Mutating a minibinder against large ribosomal subunit protein bL17

This site on bacterial ribosomal protein bL17 posed a mixed chemical problem: a binder had to satisfy the backbone hydrogen bonds of an exposed strand and cover a tyrosine and an isoleucine, all among positively charged arginines and lysines.

Target sequence: MIKNTGHRKLGKTGSHRRAMLNNMATSIILHEQVETTVAKAKEVRRVVDNLVTLAKNGQNLQVKDTLKDKVAYKKLFEVLASRYEKRPGGFTRIYRAGKRPGDNAEVAIIKLVD

Starting binder, 92 residues: SEMEELFEKLEKLPVGGIKFEEGKESYYMLVRLSDDEFIILEVPKTVIPKEEYEKIYEEHKEFIKKVLKDDKELQKIALKALEEFIKLVKSQ

Here is the predicted structure of the unmutated complex.
Amino acid sequence: MIKNTGHRKLGKTGSHRRAMLNNMATSIILHEQVETTVAKAKEVRRVVDNLVTLAKNGQNLQVKDTLKDKVAYKKLFEVLASRYEKRPGGFTRIYRAGKRPGDNAEVAIIKLVD
Amino acid sequence: SEMEELFEKLEKLPVGGIKFEEGKESYYMLVRLSDDEFIILEVPKTVIPKEEYEKIYEEHKEFIKKVLKDDKELQKIALKALEEFIKLVKSQ
């Protein structure tokens, strides 16, 4: 019996994707790296780069729209903004490691620059 | 960890740099694509029989062609390095 298809179709795809990307950005900020697909790594890199730029510019309210986790928020402003003060952009690195066994999606590790 | 050591070695390469590394259970070919993008290609030490080496070679070859489709100079260099890497791994 396959009756759950309706829940996944209407209007939720964009909102779900945005929440997934924000959660992944949060994880990167907290843990410095995440393993994911290449496609997702490229998307979330834009989110993380934007968050770091906003933090460097003191744009607290705009960061709060994306980054709800209080620990990640604190780390972004108190640690990462200082870490990247002299770096104009490109705050993440992507390591492409090929395909996972049993999965056709290309594996990538996205990591904050030291 | 072994992966963290590979990341550090990759980050020390110049852009376009290629290096072969031996891990505990695998051999690795490392390629730095840009300031912020890198490739790690793996061949397990337990690859048997020889036909599996050809399959791995072909998979890595296609991966390099895909990733470097817009940089033909580095693609050519990486493909040649892949041939040398596979030969070295087979010879142990």
């Amino acid at each position: 019996m396959i009756k759950n298809t309706g829940h996944r179709k209407l209007g939720k795809t964009g909102s779900h994707r945005r929440a997934m990307l924000n959660n992944m950005a949060t994880s990167i900020i907290l843990h410095e790296q995440v393993e994911t697909t290449v496609a997702k790594a490229k998307e979330v890199r834009r989110v993380v780069d934007n968050l770091v730029t906003l933090a460097k510019n003191g744009q607290n309210l705009q960061v709060k729209d994306t980054l709800k986790d209080k620990v990640a928020y604190k780390k972004l402003f108190e640690v990462l903004a200082s870490r990247y003060e002299k770096r104009p952009g490109g705050f993440t690195r992507i390591y492409r490691a090929g395909k996972r066994p049993g999965d056709n999606a290309e594996v990538a590790i996205i990591k904050l620059v030291d | 960890s072994e992966m963290e050591e590979l990341f550090e070695k990759l980050e020390k390469l110049p852009v376009g740099g290629i290096k072969f590394e031996e891990g505990k259970e695998s051999y690795y070919m490392l390629v730095r694509l840009s300031d912020d993008e890198f490739i790690i290609l793996e061949v397990p030490k337990t690859v048997i029989p020889k036909e599996e080496y050809e399959k791995i070679y072909e998979e890595h070859k296609e991966f390099i062609k895909k990733v470097l489709k817009d940089d033909k100079e580095l693609q050519k260099i990486a493909l040649k390095a892949l041939e040398e890497f596979i030969k070295l791994v087979k010879s142990q």

All structures and binding changes here were predicted by computation, and none was measured. Each variant was made from, and compared with, the parent sequence, meaning the best design up to that point.

Variant 1. In p.Phe7Asp/p.Glu11Arg/p.Glu37Phe, three binder positions changed charge. Phe7 had rested on target Tyr95, Ile109 and Lys111, Glu11 had salt-bridged target Arg93 and hydrogen-bonded to Tyr95, and Glu37 had paired with target Arg45. Computed binding went down, and no reliable pose emerged. Lost nonpolar cover and a new positive charge near target Arg93 may both have hurt.

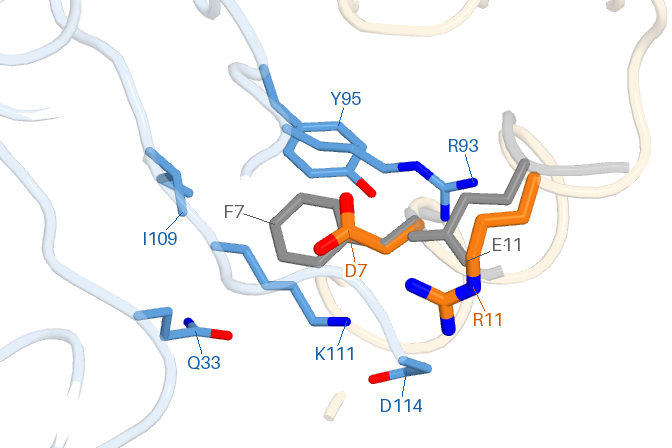
Binder p.Phe7Asp/p.Glu11Arg superimposed on the parent near target Arg93, Tyr95, Ile109 and Lys111, with old side chains gray, new ones orange and target residues blue. In every panel, a dashed line is a polar contact in that particular model; a bond that most other predictions lack is treated as absent in the text.

Variant 2. The pair p.Glu11Leu/p.Phe38Tyr altered two binder residues that touched target Arg93 and Tyr95. Phe38 had also made backbone hydrogen bonds to target Ile94 and Arg96. Computed binding went down, leaving the placement uncertain. The added hydroxyl may have been hard to accommodate where the ring met the target.

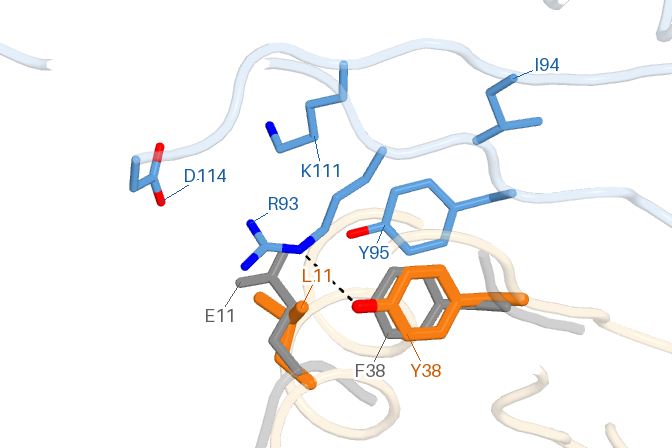
Binder p.Glu11Leu/p.Phe38Tyr beside target Arg93, Ile94 and Tyr95.

Variant 3. Before p.Glu4Ile/p.Asp36Gly, binder Glu4 had only grazed target Gln33 and Lys111. Asp36, in a binder loop, had salt-bridged target Arg45, leaned on Arg93 and bonded backbone to backbone with Ile94. Computed binding went down, with no dependable complex. Glycine removed a complementary charge and possibly loosened the loop.

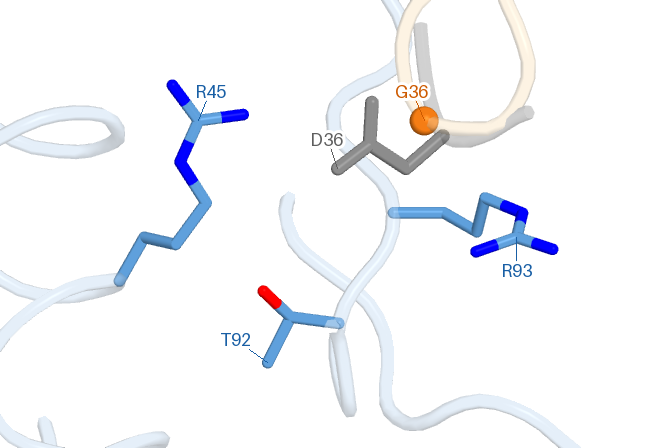
Binder p.Asp36Gly with target Arg45, Thr92 and Arg93.

Variant 4. The mutations p.Glu4Leu/p.Glu11Gln/p.Val67Ile lay in the binder's helices. Glu4 had been peripheral, Glu11 had engaged target Arg93 and Tyr95, and Val67 had touched target Arg96. Computed binding went down and the pose was unresolved. Removing two acids may have weakened attraction to this basic surface, or isoleucine may have fitted poorly.

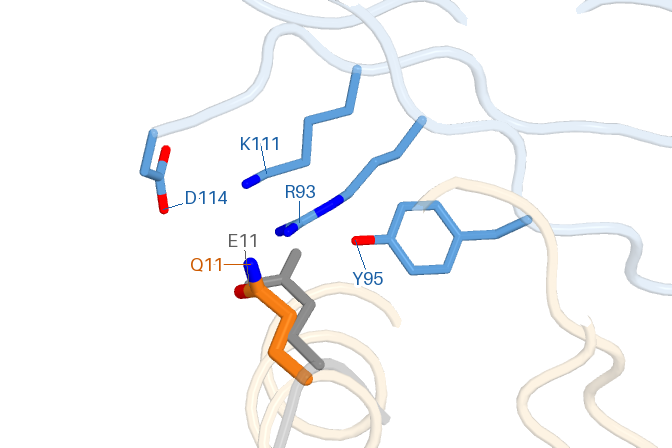
Binder p.Glu11Gln in superimposed designs, near target Arg93, Tyr95 and Lys111.

Variant 5. With p.Leu10Phe/p.Phe38Gln, two binder residues that lay against target Tyr95 were replaced. Computed binding went down, and the binder could not be placed reliably. Glutamine probably made a poor substitute for a flat nonpolar ring, while the larger Phe10 may have added crowding.

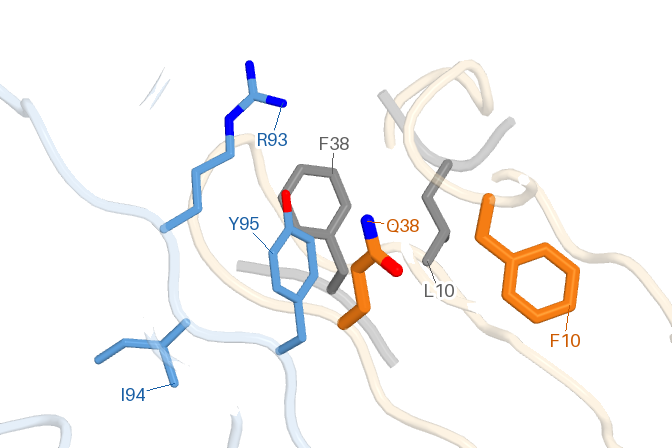
Binder p.Leu10Phe/p.Phe38Gln near target Arg93, Ile94 and Tyr95.

Variant 6. The mutations p.Phe7Tyr/p.Phe38Trp enlarged both binder rings that touched target Tyr95, one on the first helix and one on the third strand. Computed binding went down, without a trustworthy pose. Tryptophan may have been too bulky for the space beside target Arg93 and Tyr95.

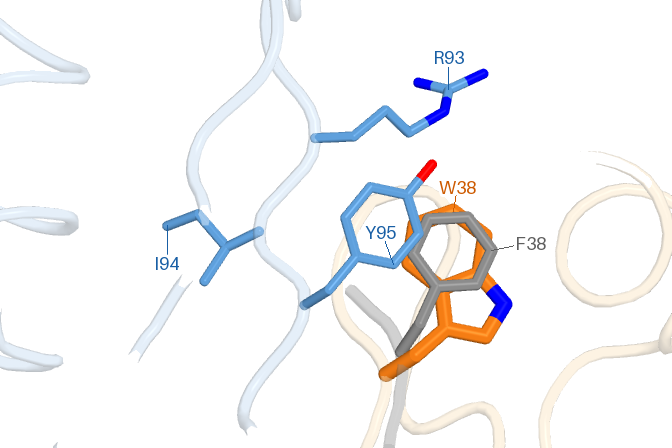
Binder p.Phe38Trp beside target Arg93, Ile94 and Tyr95.

Variant 7. In p.Phe7Asn/p.Glu11Ala/p.Val67Phe, the binder's Phe7 and Glu11, both partners of target Tyr95, became smaller, while Val67, against target Arg96, grew. Computed binding went down. No clear pose remained to distinguish lost packing on one helix from crowding on the other.

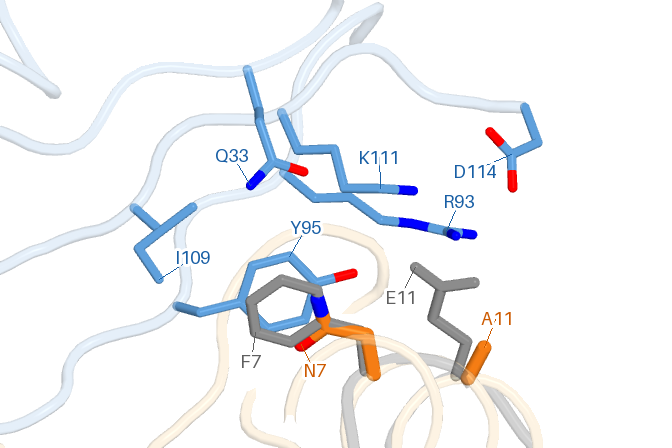
Binder p.Phe7Asn/p.Glu11Ala in superimposed designs, with target Arg93, Tyr95, Ile109 and Lys111.

Variant 8. The pair p.Asp36Thr/p.Phe38Tyr changed two binder residues whose backbones bonded to target Ile94; Asp36 had also paired with target Arg45. Computed binding went down, and the docking was uncertain. Threonine could not supply the negative charge, and the tyrosine hydroxyl was again a possible cause.

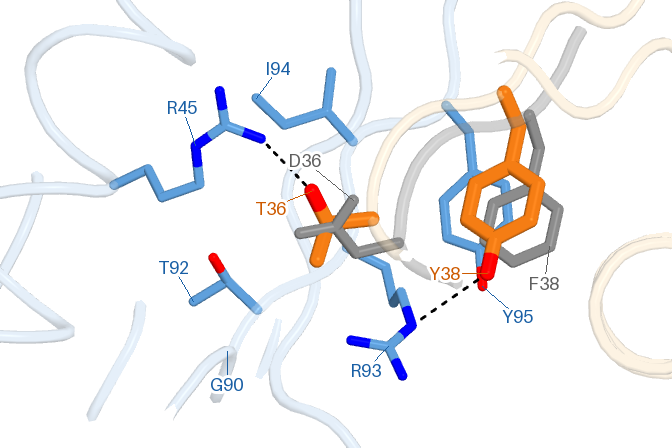
Binder p.Asp36Thr/p.Phe38Tyr with target Arg45, Arg93, Ile94 and Tyr95.

Variant 9. The mutations p.Glu11Gln/p.Ile40Leu neutralized a binder partner of target Arg93 and reshaped a strand residue whose backbone bonded to target Arg96. Computed binding went down, with no settled pose. Leucine favors strands less than isoleucine does, which might have mattered, but its effect was not separated from glutamine's.

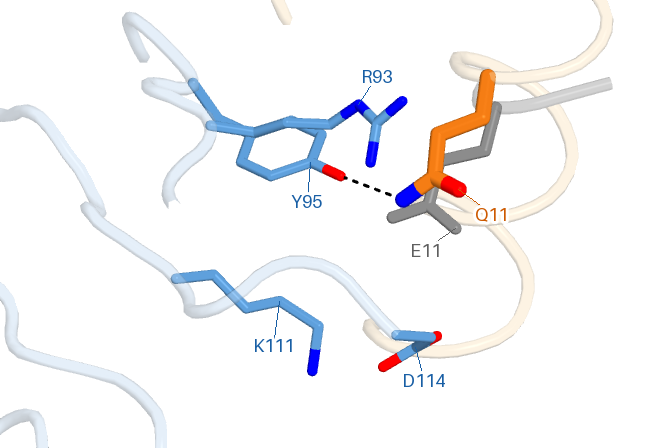
Binder p.Glu11Gln near target Arg93, Tyr95, Lys111 and Asp114.

Variant 10. Before p.Phe7Tyr/p.Glu11Leu, binder Phe7 had covered target Tyr95, Ile109 and Lys111, and Glu11 had made polar bonds to target Arg93 and Tyr95. Computed binding stayed about level, and the parent sequence was retained. Tyr7 kept target Tyr95 and Lys111 but lost Ile109, while Leu11 lay against Arg93 without either polar bond. Binder Arg32 no longer sat close to target Arg93, so reduced repulsion may have offset the losses.

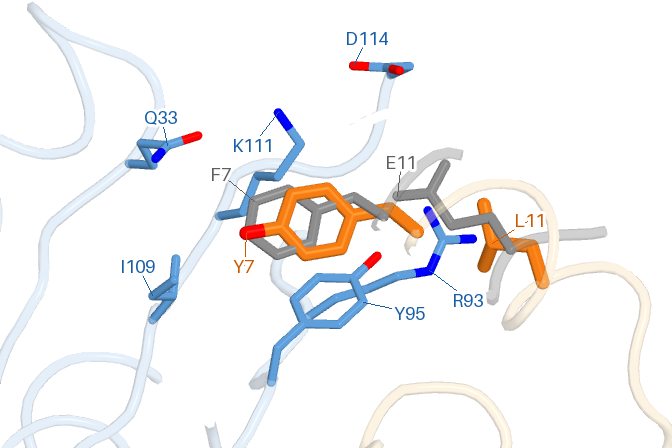
Binder p.Phe7Tyr/p.Glu11Leu with target Arg93, Tyr95, Ile109 and Lys111.

Variant 11. The set p.Leu10Phe/p.Glu37Leu/p.Phe38Tyr enlarged two binder residues touching target Tyr95 and removed an acid paired with target Arg45. Computed binding went down, and no credible arrangement was found. Crowding and the loss of the salt bridge were both plausible reasons.

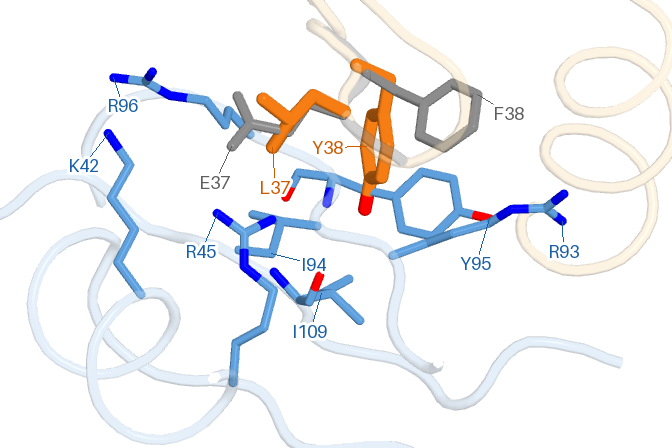
Binder p.Glu37Leu/p.Phe38Tyr in superimposed designs, near target Arg45, Arg93, Tyr95 and Arg96.

Variant 12. In p.Glu11Leu/p.Phe38Leu/p.Ile40Asn, the binder's Glu11 and Phe38 had faced target Arg93 and Tyr95, and Ile40 had bonded to the backbone of target Arg96. Computed binding went down, leaving no reliable pose. Since Leu11 had been tolerated in variant 10, the two strand mutations seemed the likelier cause.

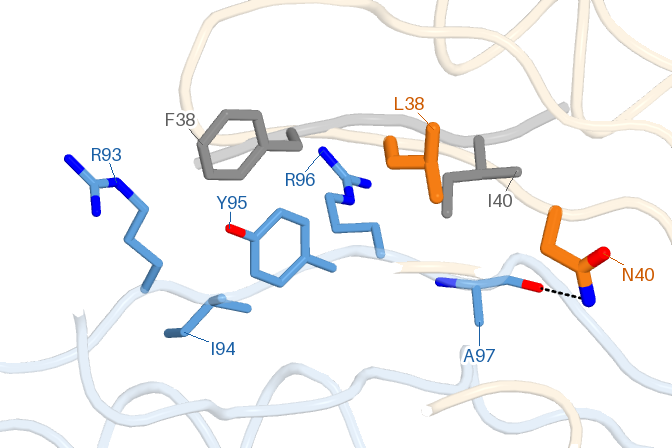
Binder p.Phe38Leu/p.Ile40Asn along target Arg93 through Ala97.

Variant 13. The pair p.Phe7Met/p.Phe20Arg replaced the binder ring on target Tyr95, Ile109 and Lys111, and a first-strand ring with no stable target contact. Computed binding went up, and this became the parent sequence. The pose shifted, with neither new residue steadily touching the target. Binder Leu30 gained target Tyr95 and binder Ile40 gained target Ala97, while binder Leu10 left Tyr95 and binder Glu11 lost its packing and salt bridge with Arg93. Any benefit seemed indirect, and the contacts did not clearly explain it.

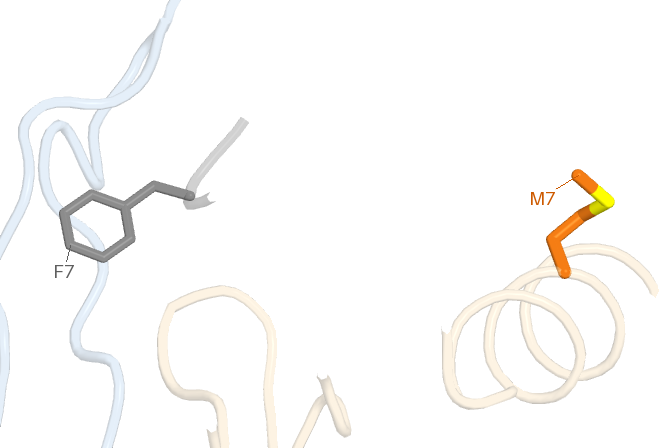
Binder p.Phe7Met in superimposed designs, with no target residue near enough to draw.

Variant 14. Before p.Phe38Ala/p.Tyr53Phe/p.Phe63Arg, binder Phe38 had rested on target Arg93 and Tyr95, Tyr53 had lacked a steady partner, and Phe63 had covered target Arg96, Ala97, Gly98 and Glu106. Computed binding went down sharply, and the pose became uncertain. Stripping the ring from position 38 was a likely cause, given the earlier losses involving that position.

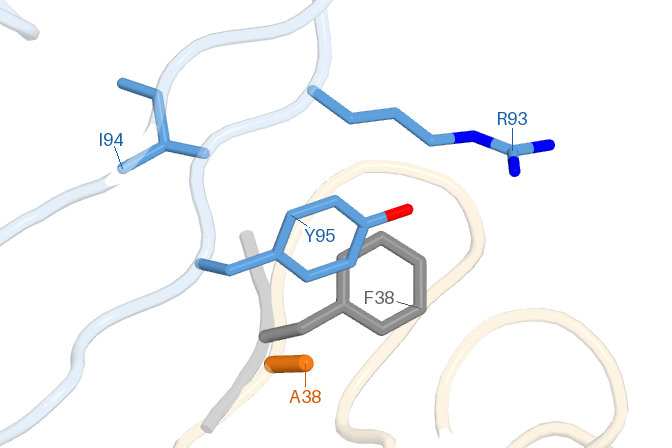
Binder p.Phe38Ala beside target Arg93, Ile94 and Tyr95.

Variant 15. The mutations p.Leu30Val/p.Phe38Leu/p.Ile39Thr shrank three binder strand residues. Leu30 and Phe38 had touched target Tyr95, and Ile39 had brushed target Arg96. Computed binding went far down, with no dependable placement. The smaller side chains probably covered the target strand less well.

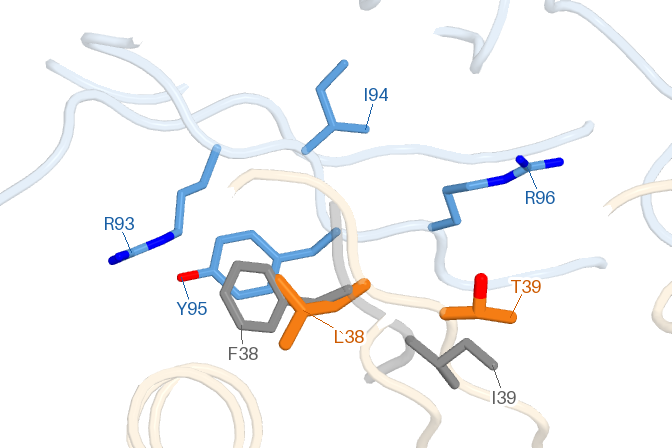
Binder p.Phe38Leu/p.Ile39Thr along target Arg93 through Arg96.

Variant 16. Before p.Asp35Glu/p.Glu42Lys/p.Phe63Arg, binder Asp35 had grazed target Arg93, Glu42 had made no lasting contact, and Phe63 had lain over target Arg96 through Gly98 and Glu106. Computed binding went up sharply, and all three mutations entered the parent sequence. Arg63 hydrogen-bonded to the backbone of target Arg96 and salt-bridged Glu106, whereas Glu35 stayed marginal and Lys42 found no steady partner. Binder Met3 and Met7 gained target Ile109, and Met7 also reached Tyr95; binder Leu30 and Ile40 left Tyr95, and Ile40 left target Ala97. The arginine's polar bonds were a plausible explanation, though not isolated. Its presence here also suggested that variant 14 had suffered from its other mutations.

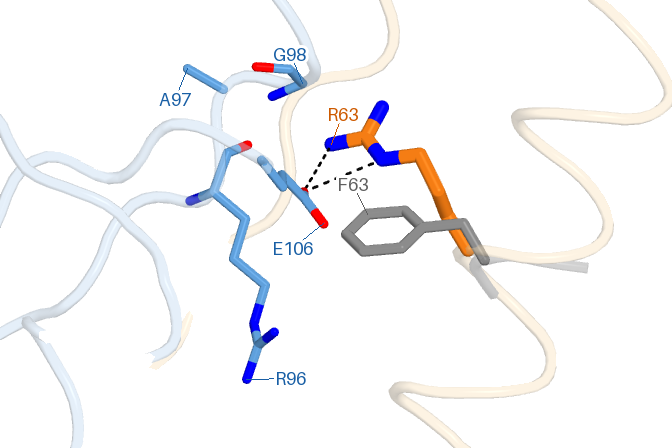
Binder p.Phe63Arg in superimposed designs, with target Arg96, Ala97, Gly98 and Glu106.

Variant 17. The set p.Glu11Pro/p.Glu59Ala/p.Val67Glu changed the binder's first two helices. In this parent, Glu11 had salt-bridged target Arg93 and Lys111 and hydrogen-bonded to Tyr95, Glu59 had brushed target Lys99, and Val67 had touched target Arg96. Computed binding went down steeply. Pro11 only rested on Arg93, and Ala59 had no steady contact. Glu67 gained a salt bridge to Arg96 but sat near the like-charged target Glu106, and binder Ile39 lost its packing on Arg96. Lost polar bonds, repulsion and helix strain from proline probably outweighed the gains, which included new contacts from binder Met7 to target Tyr95 and Lys111.

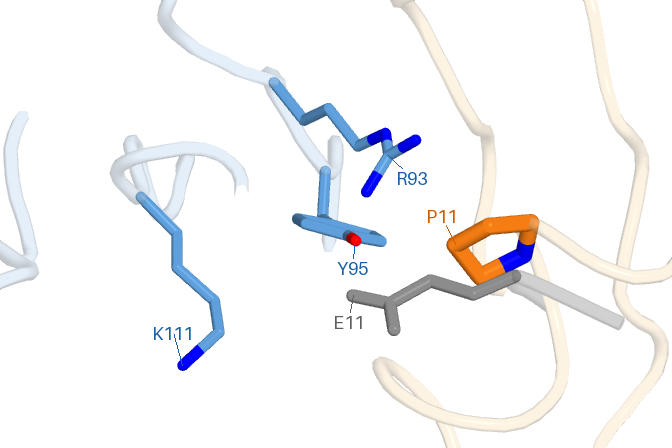
Binder p.Glu11Pro near target Arg93, Tyr95 and Lys111.

Variant 18. Before p.Ile39Met/p.Glu59Tyr, binder Ile39 had leaned on target Arg96, and Glu59 had scarcely reached target Lys99. Computed binding went up, and both mutations were kept. Tyr59 lay against Lys99 and hydrogen-bonded to its backbone, while Met39 only grazed Arg96. A ring along the lysine's carbon chain, with a hydroxyl able to bond, plausibly supplied the gain, though neither mutation was tested alone.

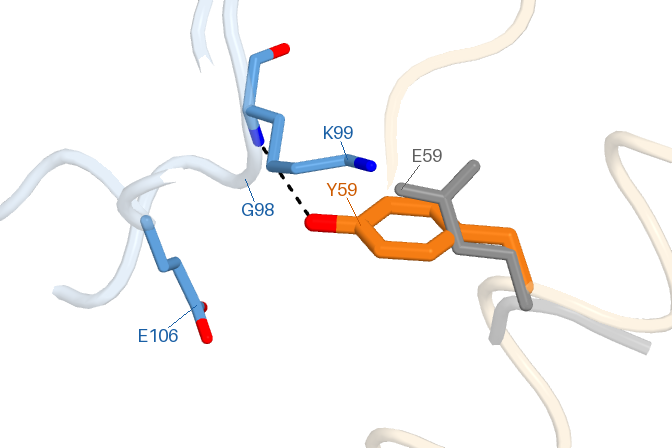
Binder p.Glu59Tyr with target Gly98, Lys99 and Glu106.

The best design was variant 18, carrying p.Phe7Met/p.Phe20Arg/p.Asp35Glu/p.Ile39Met/p.Glu42Lys/p.Glu59Tyr/p.Phe63Arg. Its computed binding was far above that of the start, and its interface was predicted with confidence.

Final sequence: SEMEELMEKLEKLPVGGIKREEGKESYYMLVRLSEDEFMILKVPKTVIPKEEYEKIYEYHKERIKKVLKDDKELQKIALKALEEFIKLVKSQ

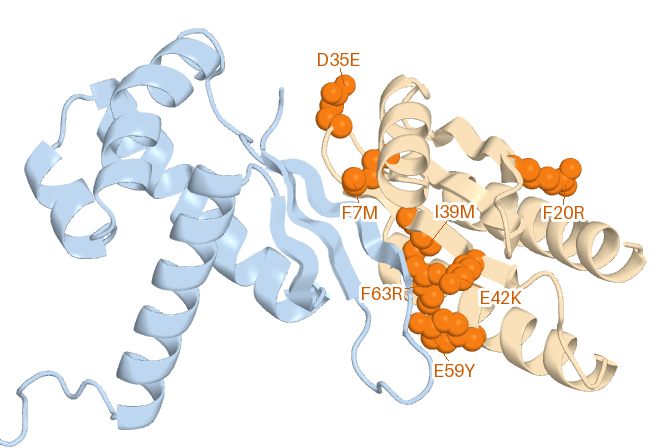
The whole final complex, with the target pale blue, the binder pale orange and side chains that differ from the start as orange spheres.

The predictions favored a binder that paired the backbone of Asp36, Phe38 and Ile40 with target Ile94 and Arg96, and laid the Phe38 ring on target Arg93 and Tyr95. Nonpolar binder residues Met3, Met7 and Leu10 together covered target Tyr95 and Ile109, and binder Val67 rested on target Arg96. Binder acids answered the positive charges: Asp36 met target Arg45, Glu37 met Arg45 and Arg96, and Glu11 met Arg93 and Lys111, although Leu11 was tolerated alongside Tyr7. On the second helix, the favored designs had long side chains able to bond to the target backbone, with Arg63 also pairing with target Glu106 and Tyr59 lying along target Lys99.

The predictions disfavored every variant that replaced binder Phe38, whether with tyrosine, tryptophan, leucine, glutamine or alanine. They also went against variants that removed the acid at 36 or 37, replaced Leu10, Ile40 or Val67, or put a small polar residue at 7 or proline at 11. Because mutations always came in combination, these preferences remained inferences about the individual positions.